User: The target is a DUF1801 domain-containing protein from Micrococcaceae: MATIADIRVIAAALPQLEEGIGGYGSGAKWSVPRGMVIWRRPLGKADTKRLVDQGQPVPRGEIYAVRTASEIAKKELIDAFGELFFDIQHLTGTDIVLFHLEHIKIDQLREVIIEGWLARVSSTTANAWRETLPGQ

The starting binder is a nanobody: EVQLVESGGGLVQAGGSLRLSCAASGSISGFDLARWYRQAPGKQRELVASIGILGLTIYVDSVKGRFTISRDNAENTLYLQMNSLKPEDTAVYYCWDLPDPRNGIYYWGQGTQVTVSS

Where does it sit?

Expert: On a mostly helical surface, where the target's acidic Glu76, Glu111 and Glu115 lie among hydrophobic Phe81, Ile114, Leu118 and Trp129, with Arg130 nearby. Numbering is sequential along each chain, not an antibody scheme. All structures and outcomes here are computed, with no experimental check.

User: Call the best design so far the reference. In the binder's CDR2, Ser50 grazes the target's Phe81, while Ile53 rests against Ile114, Glu115, Leu118 and Trp129. Is Ser50→Leu/Ile53→Leu a downgrade?

Expert: Yes, a large predicted downgrade. No reliable pose emerges, and the two mutations' effects cannot be separated.

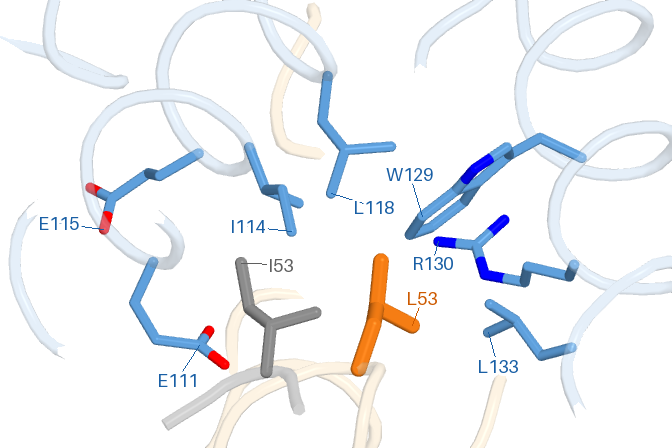
Ile53→Leu near the target's Ile114, Leu118 and Trp129, with the old side chain gray, the new one orange and target residues blue. Here and below, any dashes link polar atoms that lie close in one sampled model; the text counts only contacts that most of the models share.

User: Should Ile53→Asn alone, at that same spot, bind worse than the reference?

Expert: Yes, it is predicted to bind far worse, with no convincing placement. A polar amide probably suits this hydrophobic patch poorly.

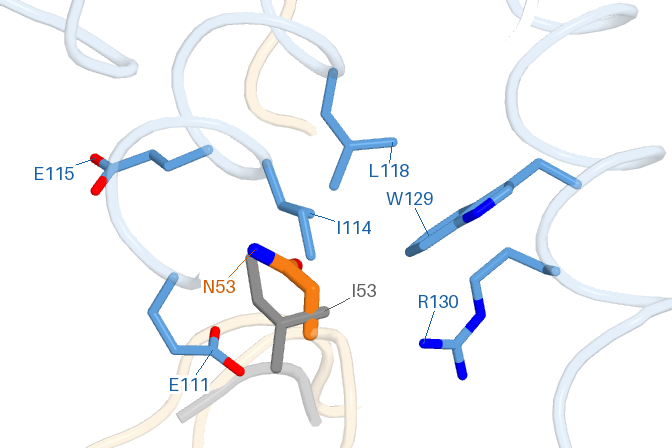
Ile53→Asn near the target's Ile114, Leu118 and Trp129.

User: Binder Asp32 in CDR1 forms a salt bridge with Arg130, and Gly55 in CDR2 brushes Glu111. Is Asp32→Glu/Gly55→His beneficial?

Expert: No, it is predicted to be highly detrimental. Both residues grow, so crowding is possible, but without a dependable pose the cause is unclear.

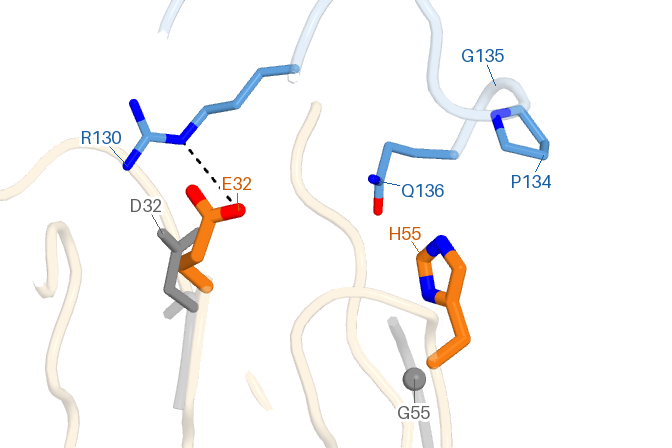
Asp32→Glu/Gly55→His with the target's Arg130, Pro134, Gly135 and Gln136.

User: The binder's Leu33, in CDR1, only skims Glu115. Up, down or flat for Leu33→Phe?

Expert: Up, in the prediction, and it becomes the reference. Phe33 lies against Glu115 and Leu118, so the ring probably fills space that leucine leaves open. Elsewhere, binder Leu54 loses Trp129, and binder Arg102 leaves Leu118 and Ser123 to sit near the target's Arg34.

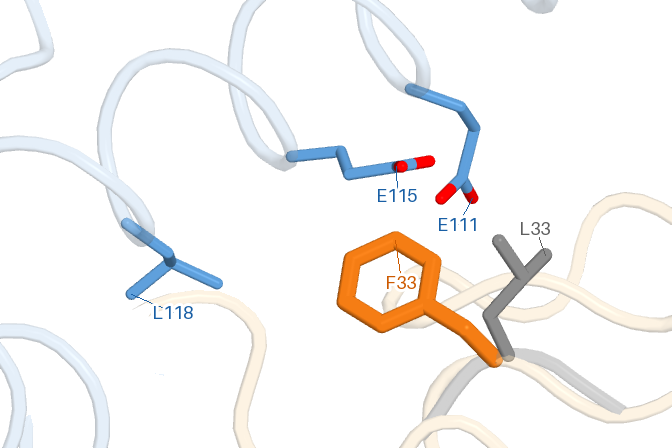
Leu33→Phe with the target's Glu111, Glu115 and Leu118.

User: Binder Leu54 in CDR2 contacts Arg110, Glu111, Ile114 and Leu133. Is Leu54→Met a step down?

Expert: No, a predicted upgrade, and the new reference. Met54 keeps those contacts and reaches Trp129, perhaps because its chain is longer and more flexible. The backbone at binder positions 55 and 56 also gains hydrogen bonds to Glu111.

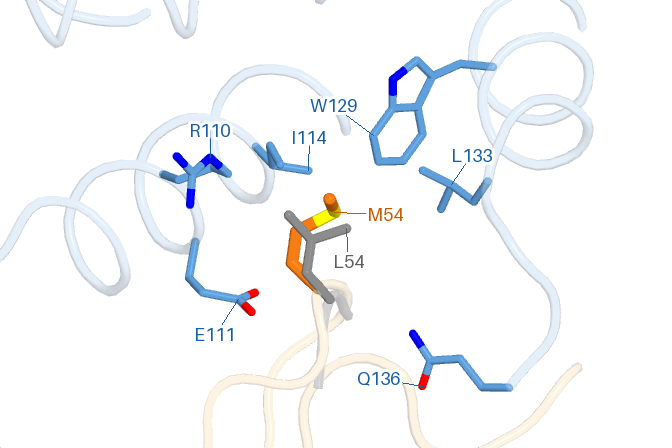
Leu54→Met with the target's Arg110, Glu111, Ile114, Trp129 and Leu133.

User: Gly52 in the binder's CDR2 has only a glancing contact with Glu111. Should Gly52→Lys weaken binding?

Expert: Yes, predicted binding is far worse. Lys52 forms salt bridges with Glu76 and Glu115, but binder Arg35 loses its hydrogen bond to the Glu76 backbone, and Ile53 loses Ile114. The new charge pairs apparently fail to offset the disruption.

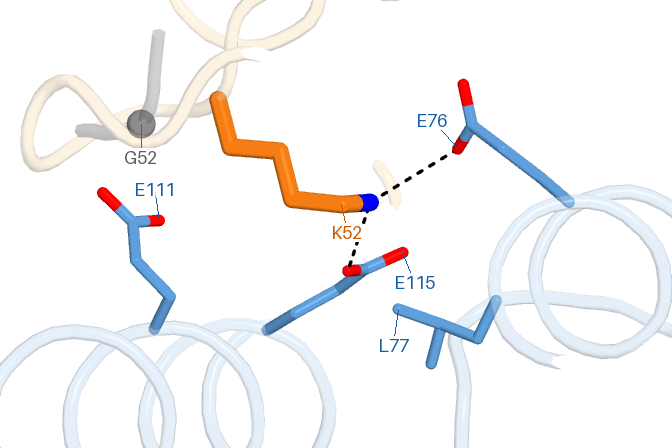
Gly52→Lys with the target's Glu76, Leu77, Glu111 and Glu115.

User: Binder Arg102 in CDR3 hydrogen-bonds to the Val121 backbone and sits near Arg34. Does Gly52→Lys/Arg102→Ala help?

Expert: Yes, it is predicted to help, and both mutations enter the reference. The pose shifts: Lys52 pairs with Glu76 and Glu115 and leans on Glu111, Ala102 meets Ala119, and binder Arg35 forms a salt bridge with Glu76.

Only Arg102→Ala separates this variant from the previous one. Removing a bulky positive charge near the target's Arg34 may let the binder settle around the lysine. Whether alanine helps without Lys52 is untested.

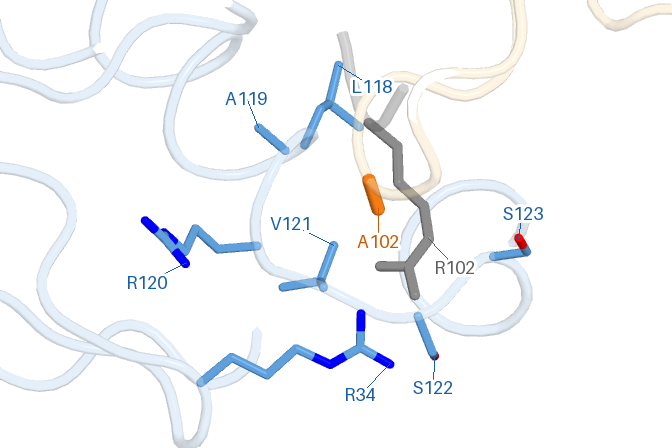
Arg102→Ala with the target's Arg34, Ala119 and Val121.

User: In the binder's CDR1, Ser29 touches Arg130 and Asp32 pairs with its charge. Up, down or flat for Ser29→Phe/Asp32→Ser?

Expert: Predicted up, so both are carried forward. Phe29 spreads across Asn127, Arg130 and Glu131, Ser32 hydrogen-bonds to Arg130, and Lys52 now touches Leu77. Broader packing may outweigh the lost salt bridge, though neither mutation can be credited alone.

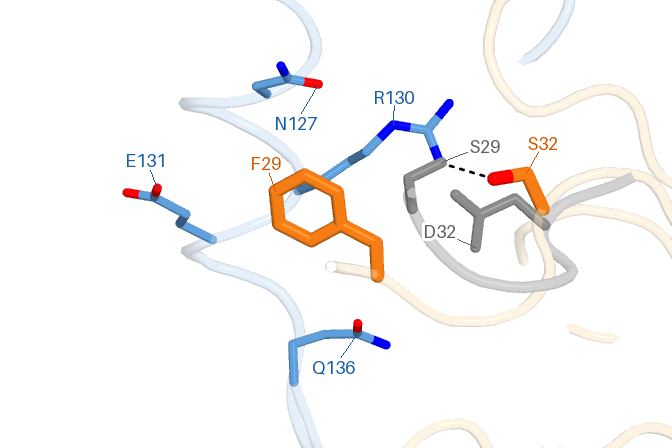
Ser29→Phe/Asp32→Ser with the target's Asn127, Arg130 and Glu131.

User: Binder Phe33 lies against Glu115 and Leu118. Would Phe33→Lys count as a downgrade?

Expert: Yes, a severe one by prediction, leaving no trustworthy pose. Despite the nearby glutamates, this position probably needs hydrophobic bulk more than charge.

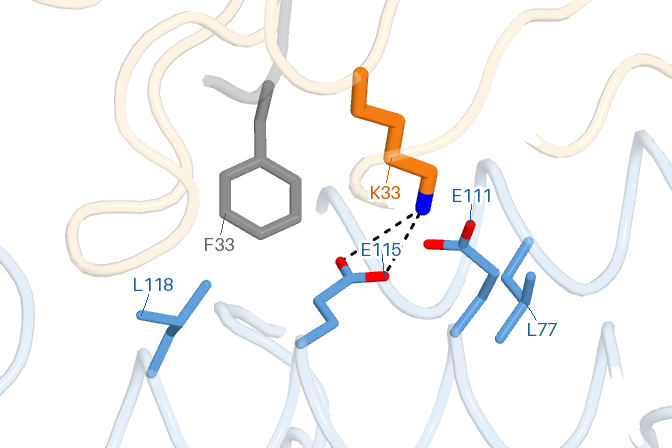
Phe33→Lys near the target's Glu111, Glu115 and Leu118.

User: Binder Lys52 bridges Glu76 and Glu115 and touches Leu77 and Glu111. Should Lys52→Tyr bind worse?

Expert: Yes, worse than the reference in the model. Of those contacts, Tyr52 keeps only Glu111, and binder Ser50 loses its hydrogen bond to Glu76. In this pose, a neutral ring seems unable to replace a charge between the glutamates.

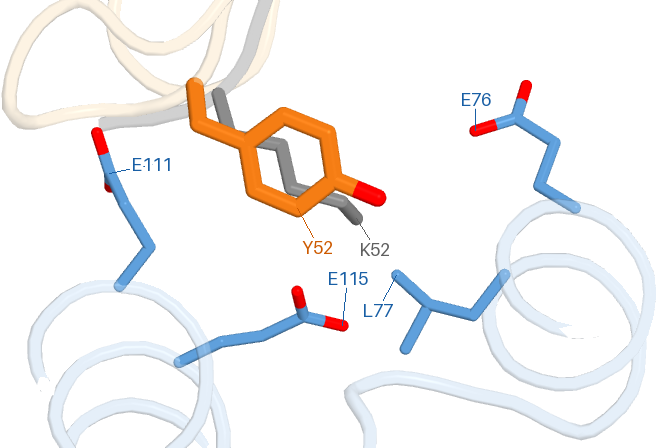
Lys52→Tyr with the target's Glu76, Leu77, Glu111 and Glu115.

User: Binder Gly55 hydrogen-bonds to Glu111 through its backbone. Is Gly55→Thr beneficial?

Expert: No, it is predicted to be inconsequential, and glycine stays. Thr55 makes the same backbone bond, and its side chain appears to add little.

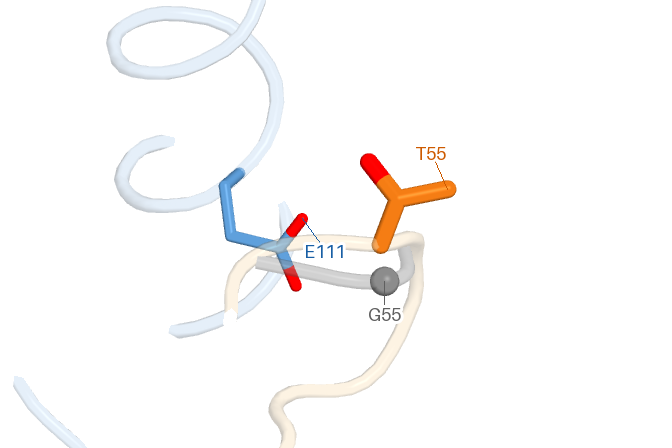
Gly55→Thr with the target's Glu111.

User: Back to binder Phe33, against Glu115 and Leu118: up, down or flat for Phe33→Asn?

Expert: Sharply down, as modelled. Asn33 hydrogen-bonds to Glu115 but gives up Leu118, and Lys52 loses Glu76 and Leu77. A polar contact seems a poor substitute for the ring's packing.

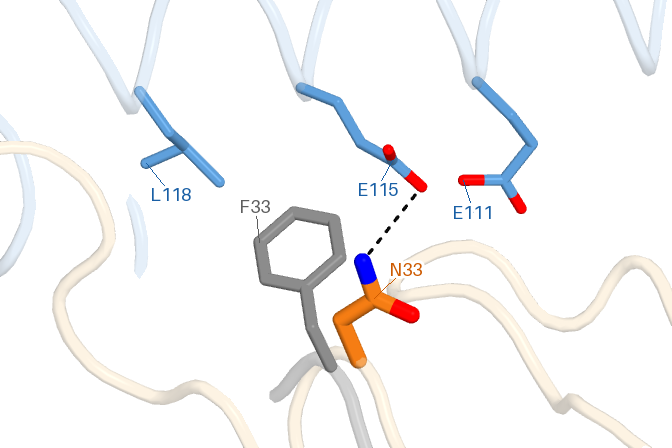
Phe33→Asn with the target's Glu111, Glu115 and Leu118.

User: Binder Ser50 hydrogen-bonds to Glu76. Is Ser50→His a downgrade?

Expert: Yes, a predicted downgrade. His50 keeps the bond and presses against Glu76, but Lys52 loses Glu76 and Leu77, and binder Leu56 loses Phe81. The larger side chain probably displaces its neighbors.

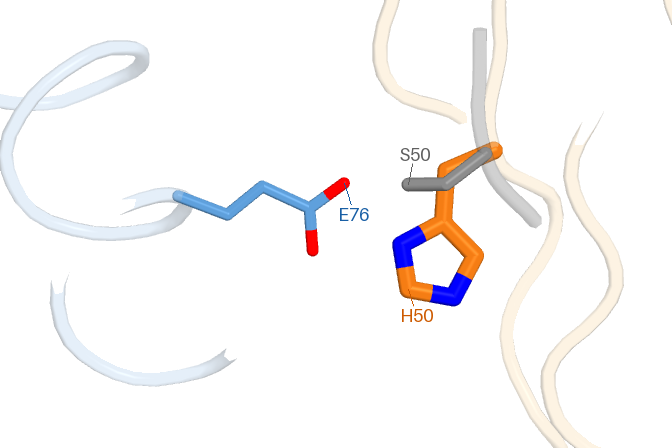
Ser50→His with the target's Glu76.

User: Asp100 in the binder's CDR3 hydrogen-bonds to Ser123. Should Asp100→Asn bind worse?

Expert: No, predicted binding is about the same, and aspartate stays. Asn100 keeps the bond, although binder Asn103 loses its own to Ser123. The negative charge seems dispensable.

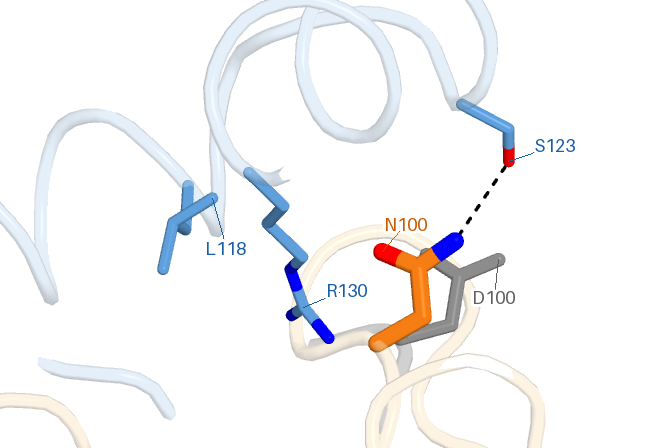
Asp100→Asn with the target's Leu118, Ser123 and Arg130.

User: Binder Ile58 in CDR2 covers Glu76, Ala80 and Phe81. Does Ile58→Val improve engagement?

Expert: No, it is computed to be detrimental. Val58 reaches only Phe81, while Lys52 loses Leu77 and Leu56 loses Phe81. Being one carbon shorter probably leaves this patch underfilled.

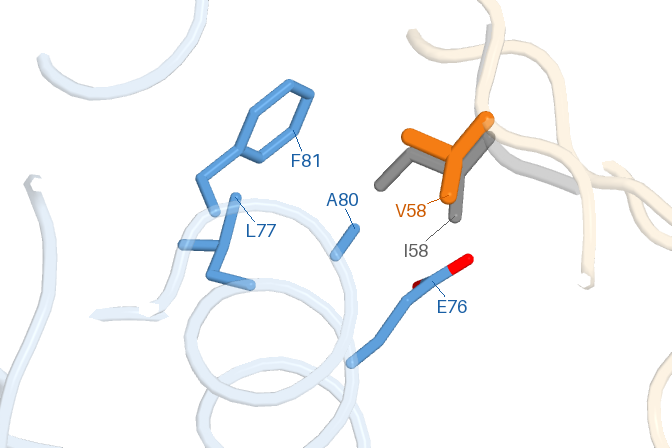
Ile58→Val with the target's Glu76, Ala80 and Phe81.

User: Binder Arg35 in CDR1 has a salt bridge to Glu76, and Ser50 a hydrogen bond. Up, down or flat for Arg35→Val/Ser50→Arg?

Expert: Far down, by prediction. Arg50 takes over the salt bridge, Val35 makes no lasting contact, and Lys52 loses Glu76 and Leu77. Crowding at position 50 would fit the histidine result, but losing Arg35 may matter too.

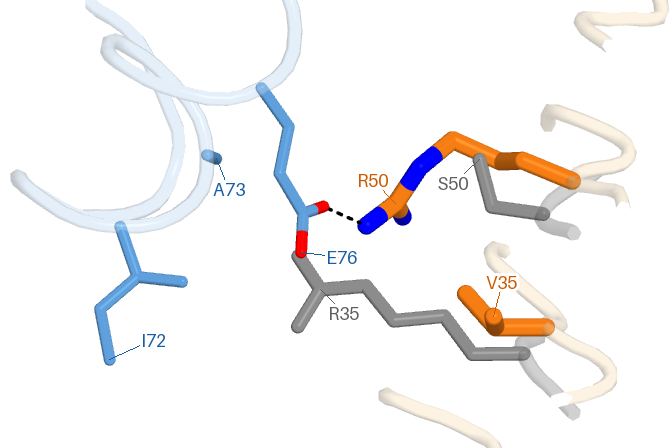
Arg35→Val/Ser50→Arg with the target's Ile72, Ala73 and Glu76.

User: Which design is best overall?

Expert: The one carrying Ser29→Phe/Asp32→Ser/Leu33→Phe/Gly52→Lys/Leu54→Met/Arg102→Ala, predicted to bind far better than the start, with a confidently modelled interface: EVQLVESGGGLVQAGGSLRLSCAASGSIFGFSFARWYRQAPGKQRELVASIKIMGLTIYVDSVKGRFTISRDNAENTLYLQMNSLKPEDTAVYYCWDLPDPANGIYYWGQGTQVTVSS

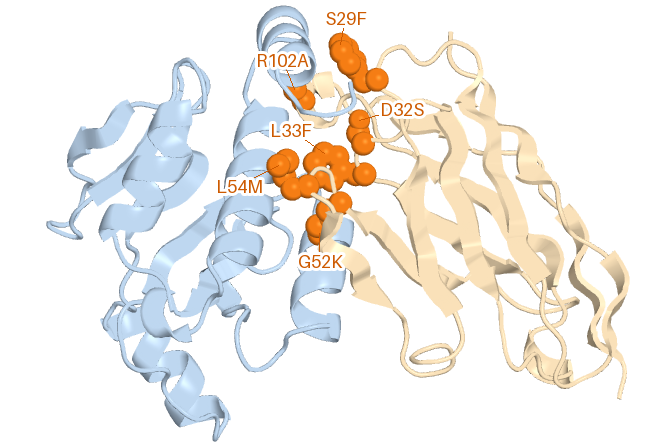
The final complex, with the target pale blue, the binder pale orange and side chains that differ from the start as orange spheres.

User: What does this target want from a binder?

Expert: The predictions favor hydrophobic packing around a cluster of charge pairs. The binder's Phe33, Ile53 and Met54 cover the target's Ile114, Leu118 and Trp129, Ile58 covers Ala80 and Phe81, and the backbone from 53 to 56 holds Glu111. Binder Arg35 and a small Ser50 engage Glu76, while Lys52 spans Glu76 and Glu115, a gain seen only alongside Ala102. Phe29 and Ser32 together suit the area around Arg130.

They tolerate threonine at binder position 55 and asparagine at 100. They disfavor polar replacements at 33 or 53, bulk at 50, tyrosine at 52, a shorter side chain at 58, and keeping Arg102 together with Lys52.